# Reshaping a minibinder against the ribonuclease P protein

The target was the protein component of ribonuclease P from Bacteroidota, part of the enzyme that trims precursor transfer RNAs. The site combined a helix, neighbouring strands and a loop, presenting hydrophobic side chains alongside lysines and arginines.

Target sequence: MNPPSRLSFEKSDRLCSQRRISEIFRTGSVLFNHPLKVLYLPNDTQLSRVVISVPKRLFKRAVKRNQIKRQIREILRKAHFRDFTTTGVDLCLLFIGKEIPDYKFLNEKIKDVLGKISKRVESGTLPSSDNID

Starting minibinder, 63 residues: MSPLEELLEALRNAGDREEQIEIAAEFLREEYGIDFTPPSSDPDERFDRAYSAAEVLDDLEDD

Predicted starting complex, target first:
């Protein structure tokens, strides 16, 4: 008997292509919701992918950077990021806060960003830059 | 000193935003073979996109 669903962050959920990441930063839509900066483009599938970045200039210790990445991956897994939109989206998610975040606070911010992205992708409106306070 | 740290030092020494954009674009070309030319007319946006791409790609290589 195999457990039919593990809410896991699979390799297929990861955005690994340097070319695709570059394209997202070149032409993608931007959302800011401190402590998150997100760039995104729709893809031609029904499944979303993400690269998570925590800048070395803000966190010198790899242990702390990996701790933040683990929090974000857990939140995305529980939010069902893989199929949170009908049209799949490729996301670059940057953490730009100066301290290890409170999990509940980060969860609220991530869910807010995902909701905004979902609305914009389904409406067909993709602004090149946008600030969310 | 890592390549991203060298980029940051060069950016601090740049004379204006247009020079910063050129430095970041050259970094992406040299390190990743990427021709980075965002379509925006806003120089602050062009710089932010180039530098953020460099940060993400550098972080990707560490993992």
């Amino acid at each position: 008997m195999n457990p039919p669903s593990r809410l896991s962050f699979e390799k297929s959920d990861r955005l690994c292509s340097q070319r695709r990441i570059s394209e997202i930063f070149r032409t993608g839509s931007v959302l800011f919701n401190h402590p998150l900066k997100v760039l995104y483009l729709p893809n031609d599938t029904q499944l979303s992918r993400v690269v998570i970045s925590v800048p070395k200039r803000l966190f010198k210790r790899a242990v702390k950077r990996n701790q933040i990445k683990r929090q974000i991956r857990e939140i995305l897994r529980k939010a069902h990021f893989r199929d949170f939109t009908t049209t799949g989206v490729d996301l670059c998610l940057l953490f730009i806060g100066k301290e290890i975040p409170d999990y509940k606070f980060l969860n609220e911010k991530i869910k807010d960003v995902l909701g905004k992205i979902s609305k914009r992708v389904e409406s067909g409106t993709l602004p090149s830059s946008d600030n969310i306070d | 000193m890592s390549p991203l740290e060298e980029l940051l030092e060069a950016l601090r020494n740049a004379g204006d935003r247009e020079e910063q954009i050129e430095i970041a674009a050259e970094f992406l070309r040299e390190e990743y073979g990427i021709d980075f030319t965002p379509p925006s007319s806003d120089p602050d946006e062009r710089f932010d996109r180039a530098y953020s791409a460099a940060e993400v790609l550098d972080d990707l290589e560490d993992d």

Nothing was measured in a laboratory: all structures and outcomes here were computed.

At the start, the binder's third helix lay across target Ile21, Phe25, Val51 and Leu94, with its acidic residues reaching target Lys37, Lys56, Arg57 and Lys69. The preceding binder loop ran past target Ser22, Arg26 and Thr27. Each round applied replacements to the running best, initially this design.

## Round 1: F36Y, T37R and D48Q

Predicted binding was much weaker, and the starting design stayed. Binder Phe36 had rested on target Phe25 and Arg26, Thr37 had grazed that arginine, and Asp48 had formed a salt bridge with target Lys37. The variant could not be placed reliably on the target, so there were no new contacts to explain the loss.

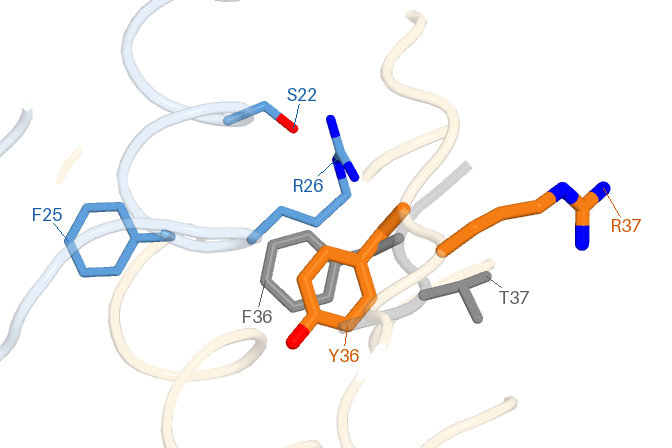
F36Y and T37R beside target Ser22, Phe25 and Arg26, with old side chains gray, new ones orange and target residues blue. Here and below, any dashes link polar atoms that lie close in one sampled model; the discussion ignores those that don't recur across predictions.

## Round 2: E45L and L60V

This pair was predicted to be harmful and was dropped. Binder Leu45 reached target Asp130 and Ile132, where glutamate had made no lasting contact. The shorter binder Val60 still brushed target Ile21 and Val51 but no longer reached Leu15, Cys16 or Gln18. The added contacts lay near the end of the target chain, which may have offered little support.

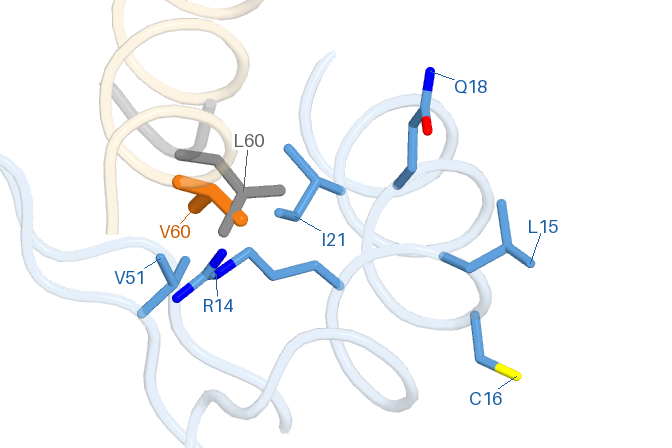
L60V near target Leu15, Cys16, Gln18, Ile21 and Val51.

## Round 3: R49E and L60F

Predicted binding was sharply reduced, and neither replacement was kept. Binder Arg49 had hydrogen-bonded to the backbone of target Phe25 and Gly28, while Leu60 had made only glancing contacts. No dependable arrangement emerged for the variant. Glutamate cannot donate hydrogen bonds as arginine does, a plausible cause, although the bulkier Phe60 could also have contributed.

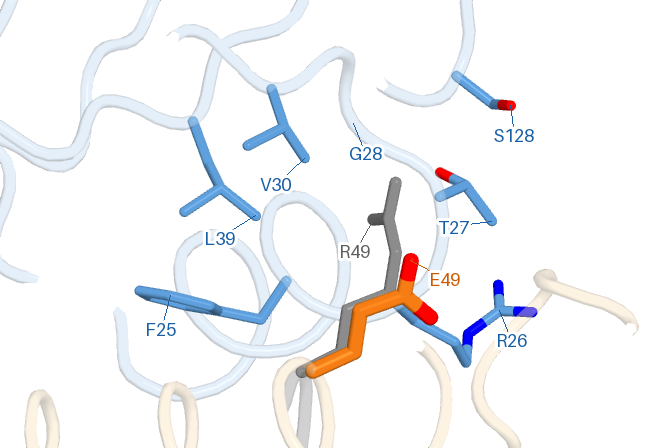
R49E, overlaid on the earlier design's pose, near target Phe25, Gly28 and Leu39.

## Round 4: L8E and Y51F

Predicted binding was stronger, making this the running best. Binder Phe51 lay against target Arg57 as tyrosine had, so that contact did not require the hydroxyl. Binder Glu8 lightly approached the same arginine, whereas leucine had had no stable partner, and binder Glu55 lost touch with target Pro55. Charge attraction from Glu8 may have helped, but the contacts did not clearly explain the gain.

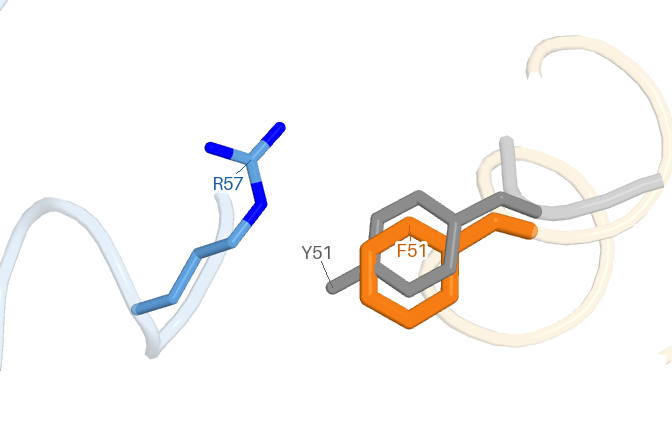
Y51F beside target Arg57.

## Round 5: D48H, A53Q and D62K

These replacements were predicted to be very harmful and were discarded. Binder His48 gave up the salt bridge to target Lys37, and Lys62 put a positive charge beside target Lys56, formerly the aspartate's partner. Binder Gln53 added a hydrogen bond to target Ser22, but binder Phe36 lost its packing. Removing acids from this basic surface probably outweighed the new bond.

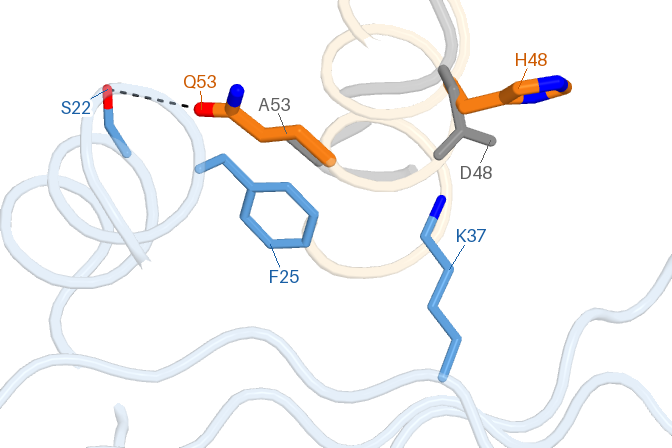
A53Q and D48H with target Ser22, Phe25 and Lys37.

## Round 6: F51W and A53I

Predicted binding fell far below that of the running best, which stood. Binder Trp51 only skimmed target Arg57, where phenylalanine had packed. Binder Ile53 touched target Phe25 as alanine had, but the binder's loop loosened: Phe36 left target Phe25 and Pro38 left target Arg26. The extra bulk may have unsettled neighbouring contacts.

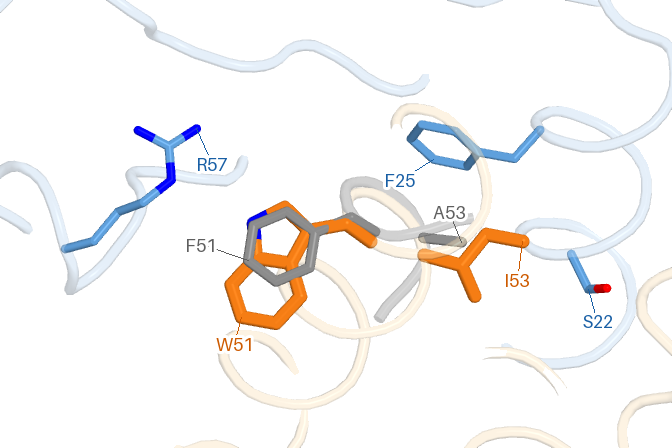
A53I and F51W with target Ser22, Phe25 and Arg57.

## Round 7: F36I and E55R

The pair was set aside because predicted binding was much weaker. Binder Arg55 lost the glutamate's salt bridge and packing with target Arg57. Binder Ile36 kept target Phe25 but exchanged Arg26 for Ser22. Reversing a charge beside an arginine was a likely cost, though it could not be separated from the loss of the aromatic ring.

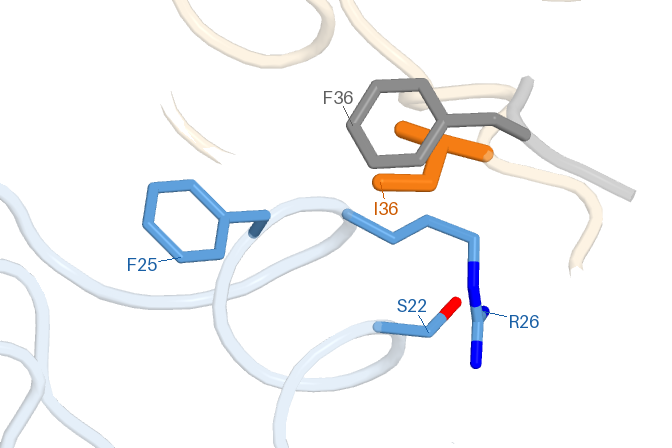
F36I beside target Ser22, Phe25 and Arg26.

## Round 8: P38A and P39A

Replacing both prolines was predicted to be helpful, and the alanines joined the running best. Binder Ala38 touched target Arg26 less than proline had, but Ala39 formed a backbone-to-backbone hydrogen bond with it while staying against target Thr27. Binder Thr37 also gained a backbone hydrogen bond to that arginine. Proline lacks an amide hydrogen, so restoring one probably let the loop pair with the target's main chain.

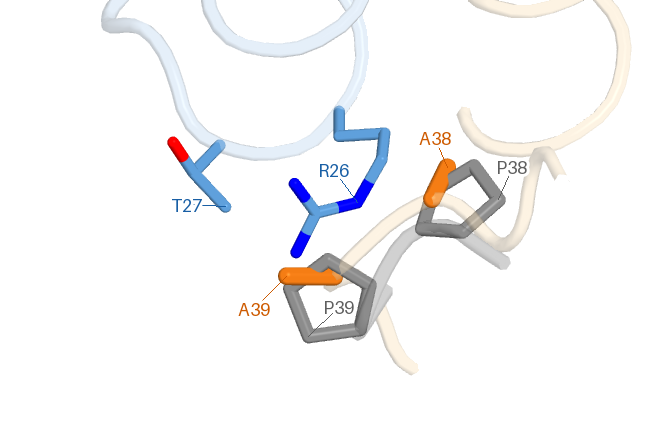
P39A and P38A alongside target Arg26 and Thr27.

## Round 9: A38L and F51W

Predicted binding was greatly reduced, so neither change survived. Binder Leu38 pressed more closely on target Arg26 than alanine had, and Trp51 preserved the contact with target Arg57. However, the backbone hydrogen bonds from binder Thr37 and Ala39 disappeared. Side-chain packing seemed a poor exchange for them.

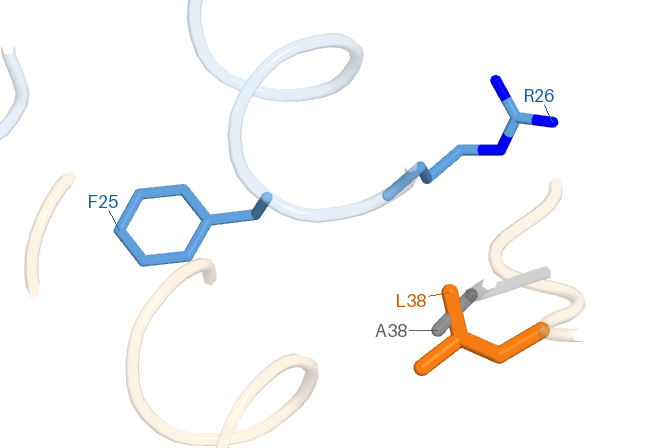
A38L near target Phe25 and Arg26.

## Round 10: A53T and D59S

Predicted binding was weaker, leaving the running best in place. Binder Asp59 had hydrogen-bonded to target Ser53 and the Val54 backbone, and had paired with target Lys69. Serine, shorter and uncharged, kept only faint contact. Binder Thr53 added target Ser22 to its existing Phe25 contact, apparently too little to compensate.

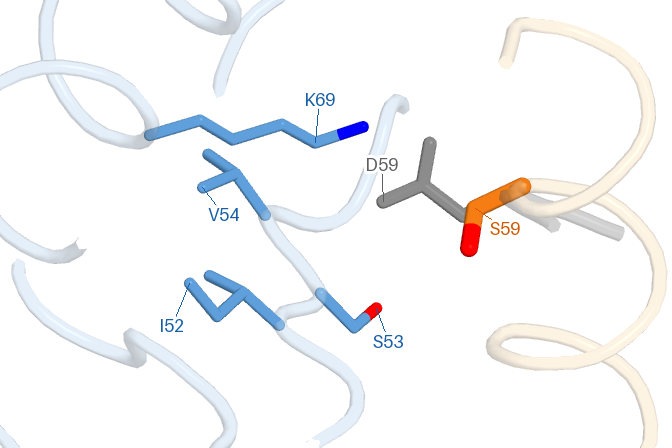
D59S with target Ser53, Val54 and Lys69.

## Round 11: F51Y and V56L

Together these were predicted to be strongly harmful and were not retained. Binder Tyr51 did not hold the phenylalanine's contact with target Arg57. Binder Leu56 kept target Phe25, Val51 and Ser53 and reached Ile21 and Cys92, but lost Leu94. Leucine may have fitted this hollow less well than valine, although the tyrosine also undid part of round 4.

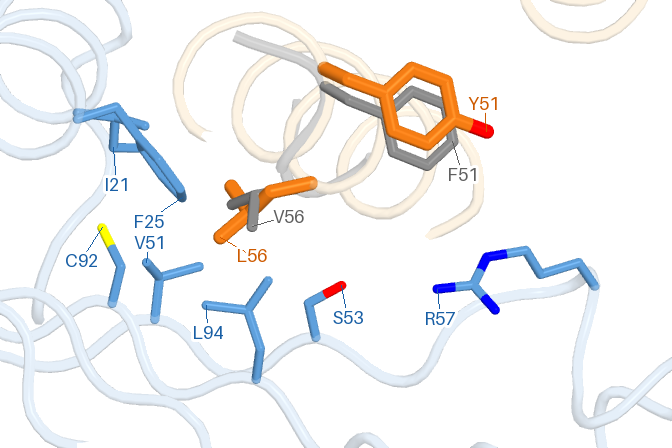
V56L and F51Y among target Ile21, Phe25, Val51, Arg57, Cys92 and Leu94.

## Round 12: L11V, S52D and A53L

Predicted binding improved, and all three replacements were carried forward. Binder Asp52 turned serine's hydrogen bond with target Lys37 into a salt bridge, taking over from binder Asp48, and added contact with target Leu94. Binder Leu53 covered target Ile21, Ser22 and Phe25, where alanine had met only Phe25. Binder position 11 had no regular target contact before or after. Charge pairing and fuller hydrophobic coverage were plausible reasons, but neither was tested alone.

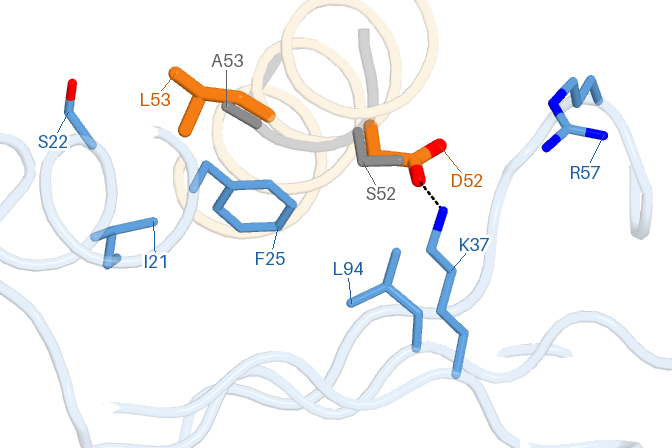
S52D and A53L with target Ile21, Ser22, Phe25, Lys37 and Leu94.

## Round 13: S41D and L60E

Predicted binding was essentially unchanged, and the running best stayed. Binder position 41 remained out of contact. Binder Glu60 replaced leucine's light touches with packing on target Val51 and a salt bridge to target Arg14, which binder Asp63 also reached. Such pairs may only have repaid the cost of drawing charges away from water.

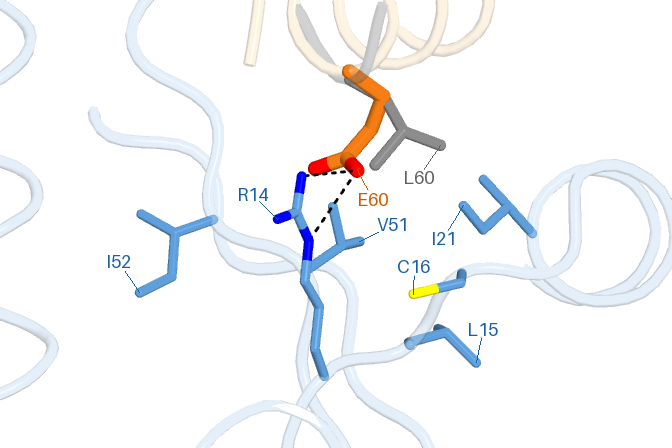
L60E near target Arg14, Ile21 and Val51.

## Round 14: R49S and L57G

This variant was rejected, with far weaker predicted binding. Binder Ser49 lost arginine's hydrogen bonds to the target backbone and its contact with target Leu39. Binder Gly57 had no side chain to cover target Gln18 and Ile21 as leucine had. Binder Phe36 and Ala39 lost their contacts too, suggesting that the longer side chains had helped seat the loop.

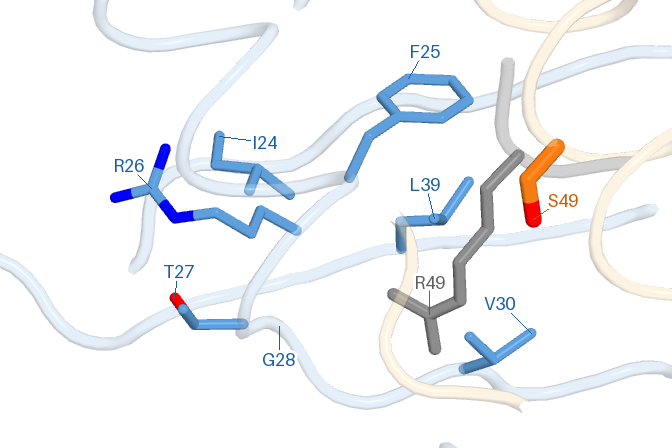
R49S beside target Phe25, Gly28 and Leu39.

## Round 15: F36R and L57K

The combination was predicted to be highly harmful and went no further. Binder Arg36 left the phenylalanine's place on target Phe25 and Arg26, and binder Ile34 moved in. Binder Lys57 hydrogen-bonded to target Gln18 and Ser22 but gave up Ile21, while binder Ala39 lost its backbone bond. Positive side chains appeared to be poor substitutes for hydrophobic ones here.

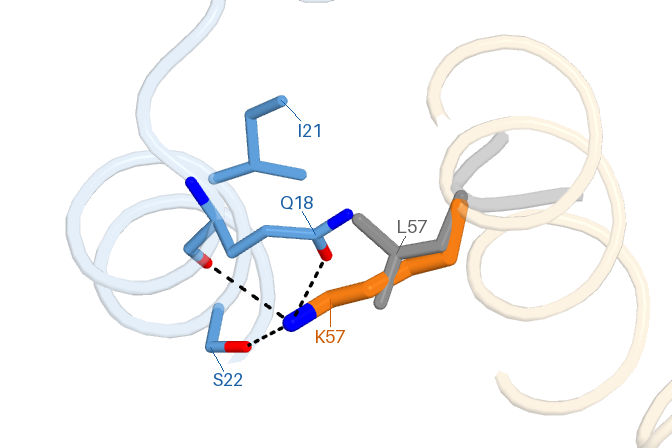
L57K with target Gln18, Ile21 and Ser22.

## Round 16: Y32F and D63Q

These replacements were predicted to be harmless but offered no clear gain, and were not adopted. Binder Phe32 made a backbone hydrogen bond to target Gln18 in place of tyrosine's packing. Binder Gln63 lost the salt bridge to target Lys69. Either that terminal charge mattered little or other changes offset its loss.

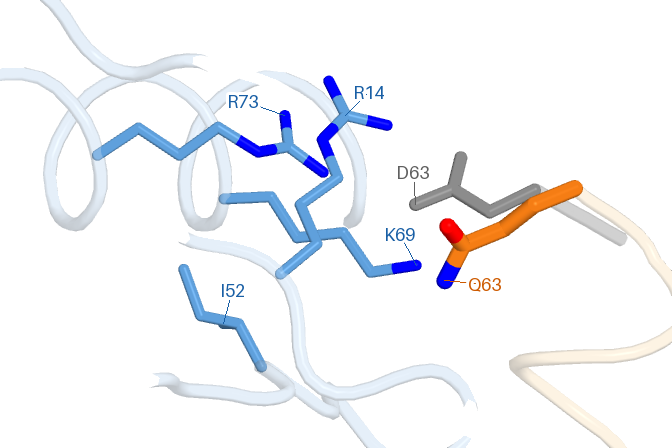
D63Q near target Ile52, Lys69 and Arg73.

## Round 17: A39G, L53Y and D58N

Predicted binding was much reduced, and the running best held. Binder Gly39 lost the backbone bond to target Arg26, perhaps through added flexibility, and Asn58 lost the salt bridge to target Lys56. Binder Tyr53 kept leucine's contacts and added a hydrogen bond to target Ser22, so its own effect was unclear.

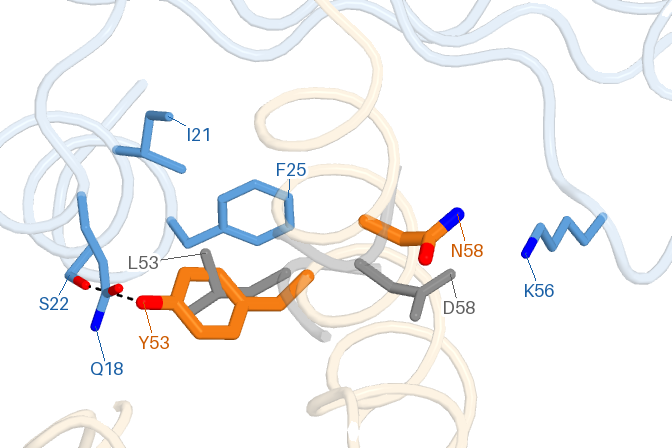
L53Y and D58N with target Ile21, Ser22, Phe25 and Lys56.

## Round 18: A38K and D59L

With predicted binding much weaker, this pair was left out. Binder Leu59 lay against target Ser53 and Lys56 but could not reproduce aspartate's hydrogen bonds or salt bridge. Binder Lys38, like alanine, merely grazed target Arg26, and neighbouring Ala39 lost its backbone bond. As in round 10, losing the carboxylate was a likely cause.

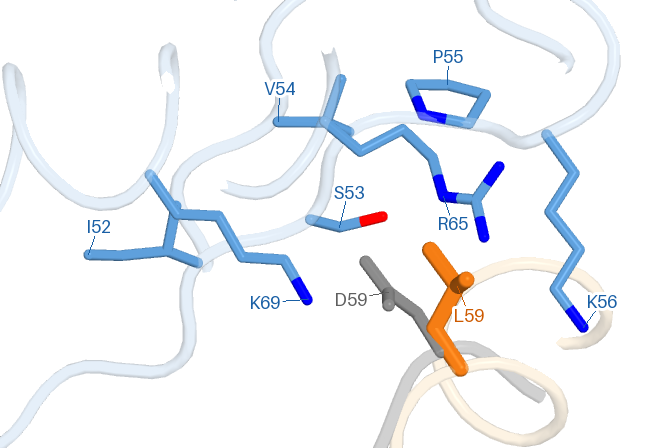
D59L among target Ser53, Val54, Lys56 and Lys69.

## The resulting design

The best design overall came from round 12 and carried L8E, L11V, P38A, P39A, Y51F, S52D and A53L. Its predicted binding was far stronger than the starting design's, and its interface was modelled with confidence.

Final sequence: MSPLEELEEAVRNAGDREEQIEIAAEFLREEYGIDFTAASSDPDERFDRAFDLAEVLDDLEDD

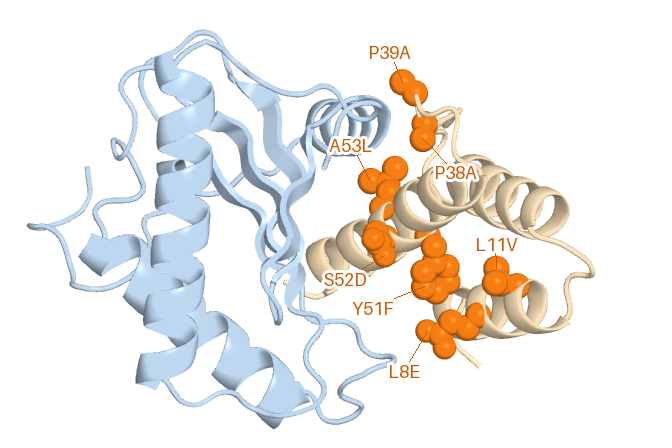
The final complex, with the target pale blue, the binder pale orange and side chains that differ from the start as orange spheres.

## What this target wants from a binder

Because replacements always came in groups, preferences at single positions remained inferences. The predictions favored a hydrophobic centre around target Ile21 and Phe25, supplied by the binder's aromatic Phe36, leucines at 53 and 57, and compact Val56.

Around that centre, they favored acids facing the target's positive charges: binder Asp52 with target Lys37, Glu55 with target Arg57, Asp58 and Asp62 with target Lys56, and Asp59 with target Lys69, Ser53 and the Val54 backbone. They also favored hydrogen bonds to the target's main chain from binder Arg49 and from a loop with alanines at 38 and 39, plus binder Phe51 against target Arg57.

Predicted binding suffered in designs that removed or reversed those acids, shortened Arg49, enlarged Val56, put tryptophan at binder position 51, or placed positive charges at binder positions 36 and 57. Binder positions 32, 41 and 63 appeared more tolerant. Extra contacts generally did not help when they came at the expense of established backbone bonds and charge pairs.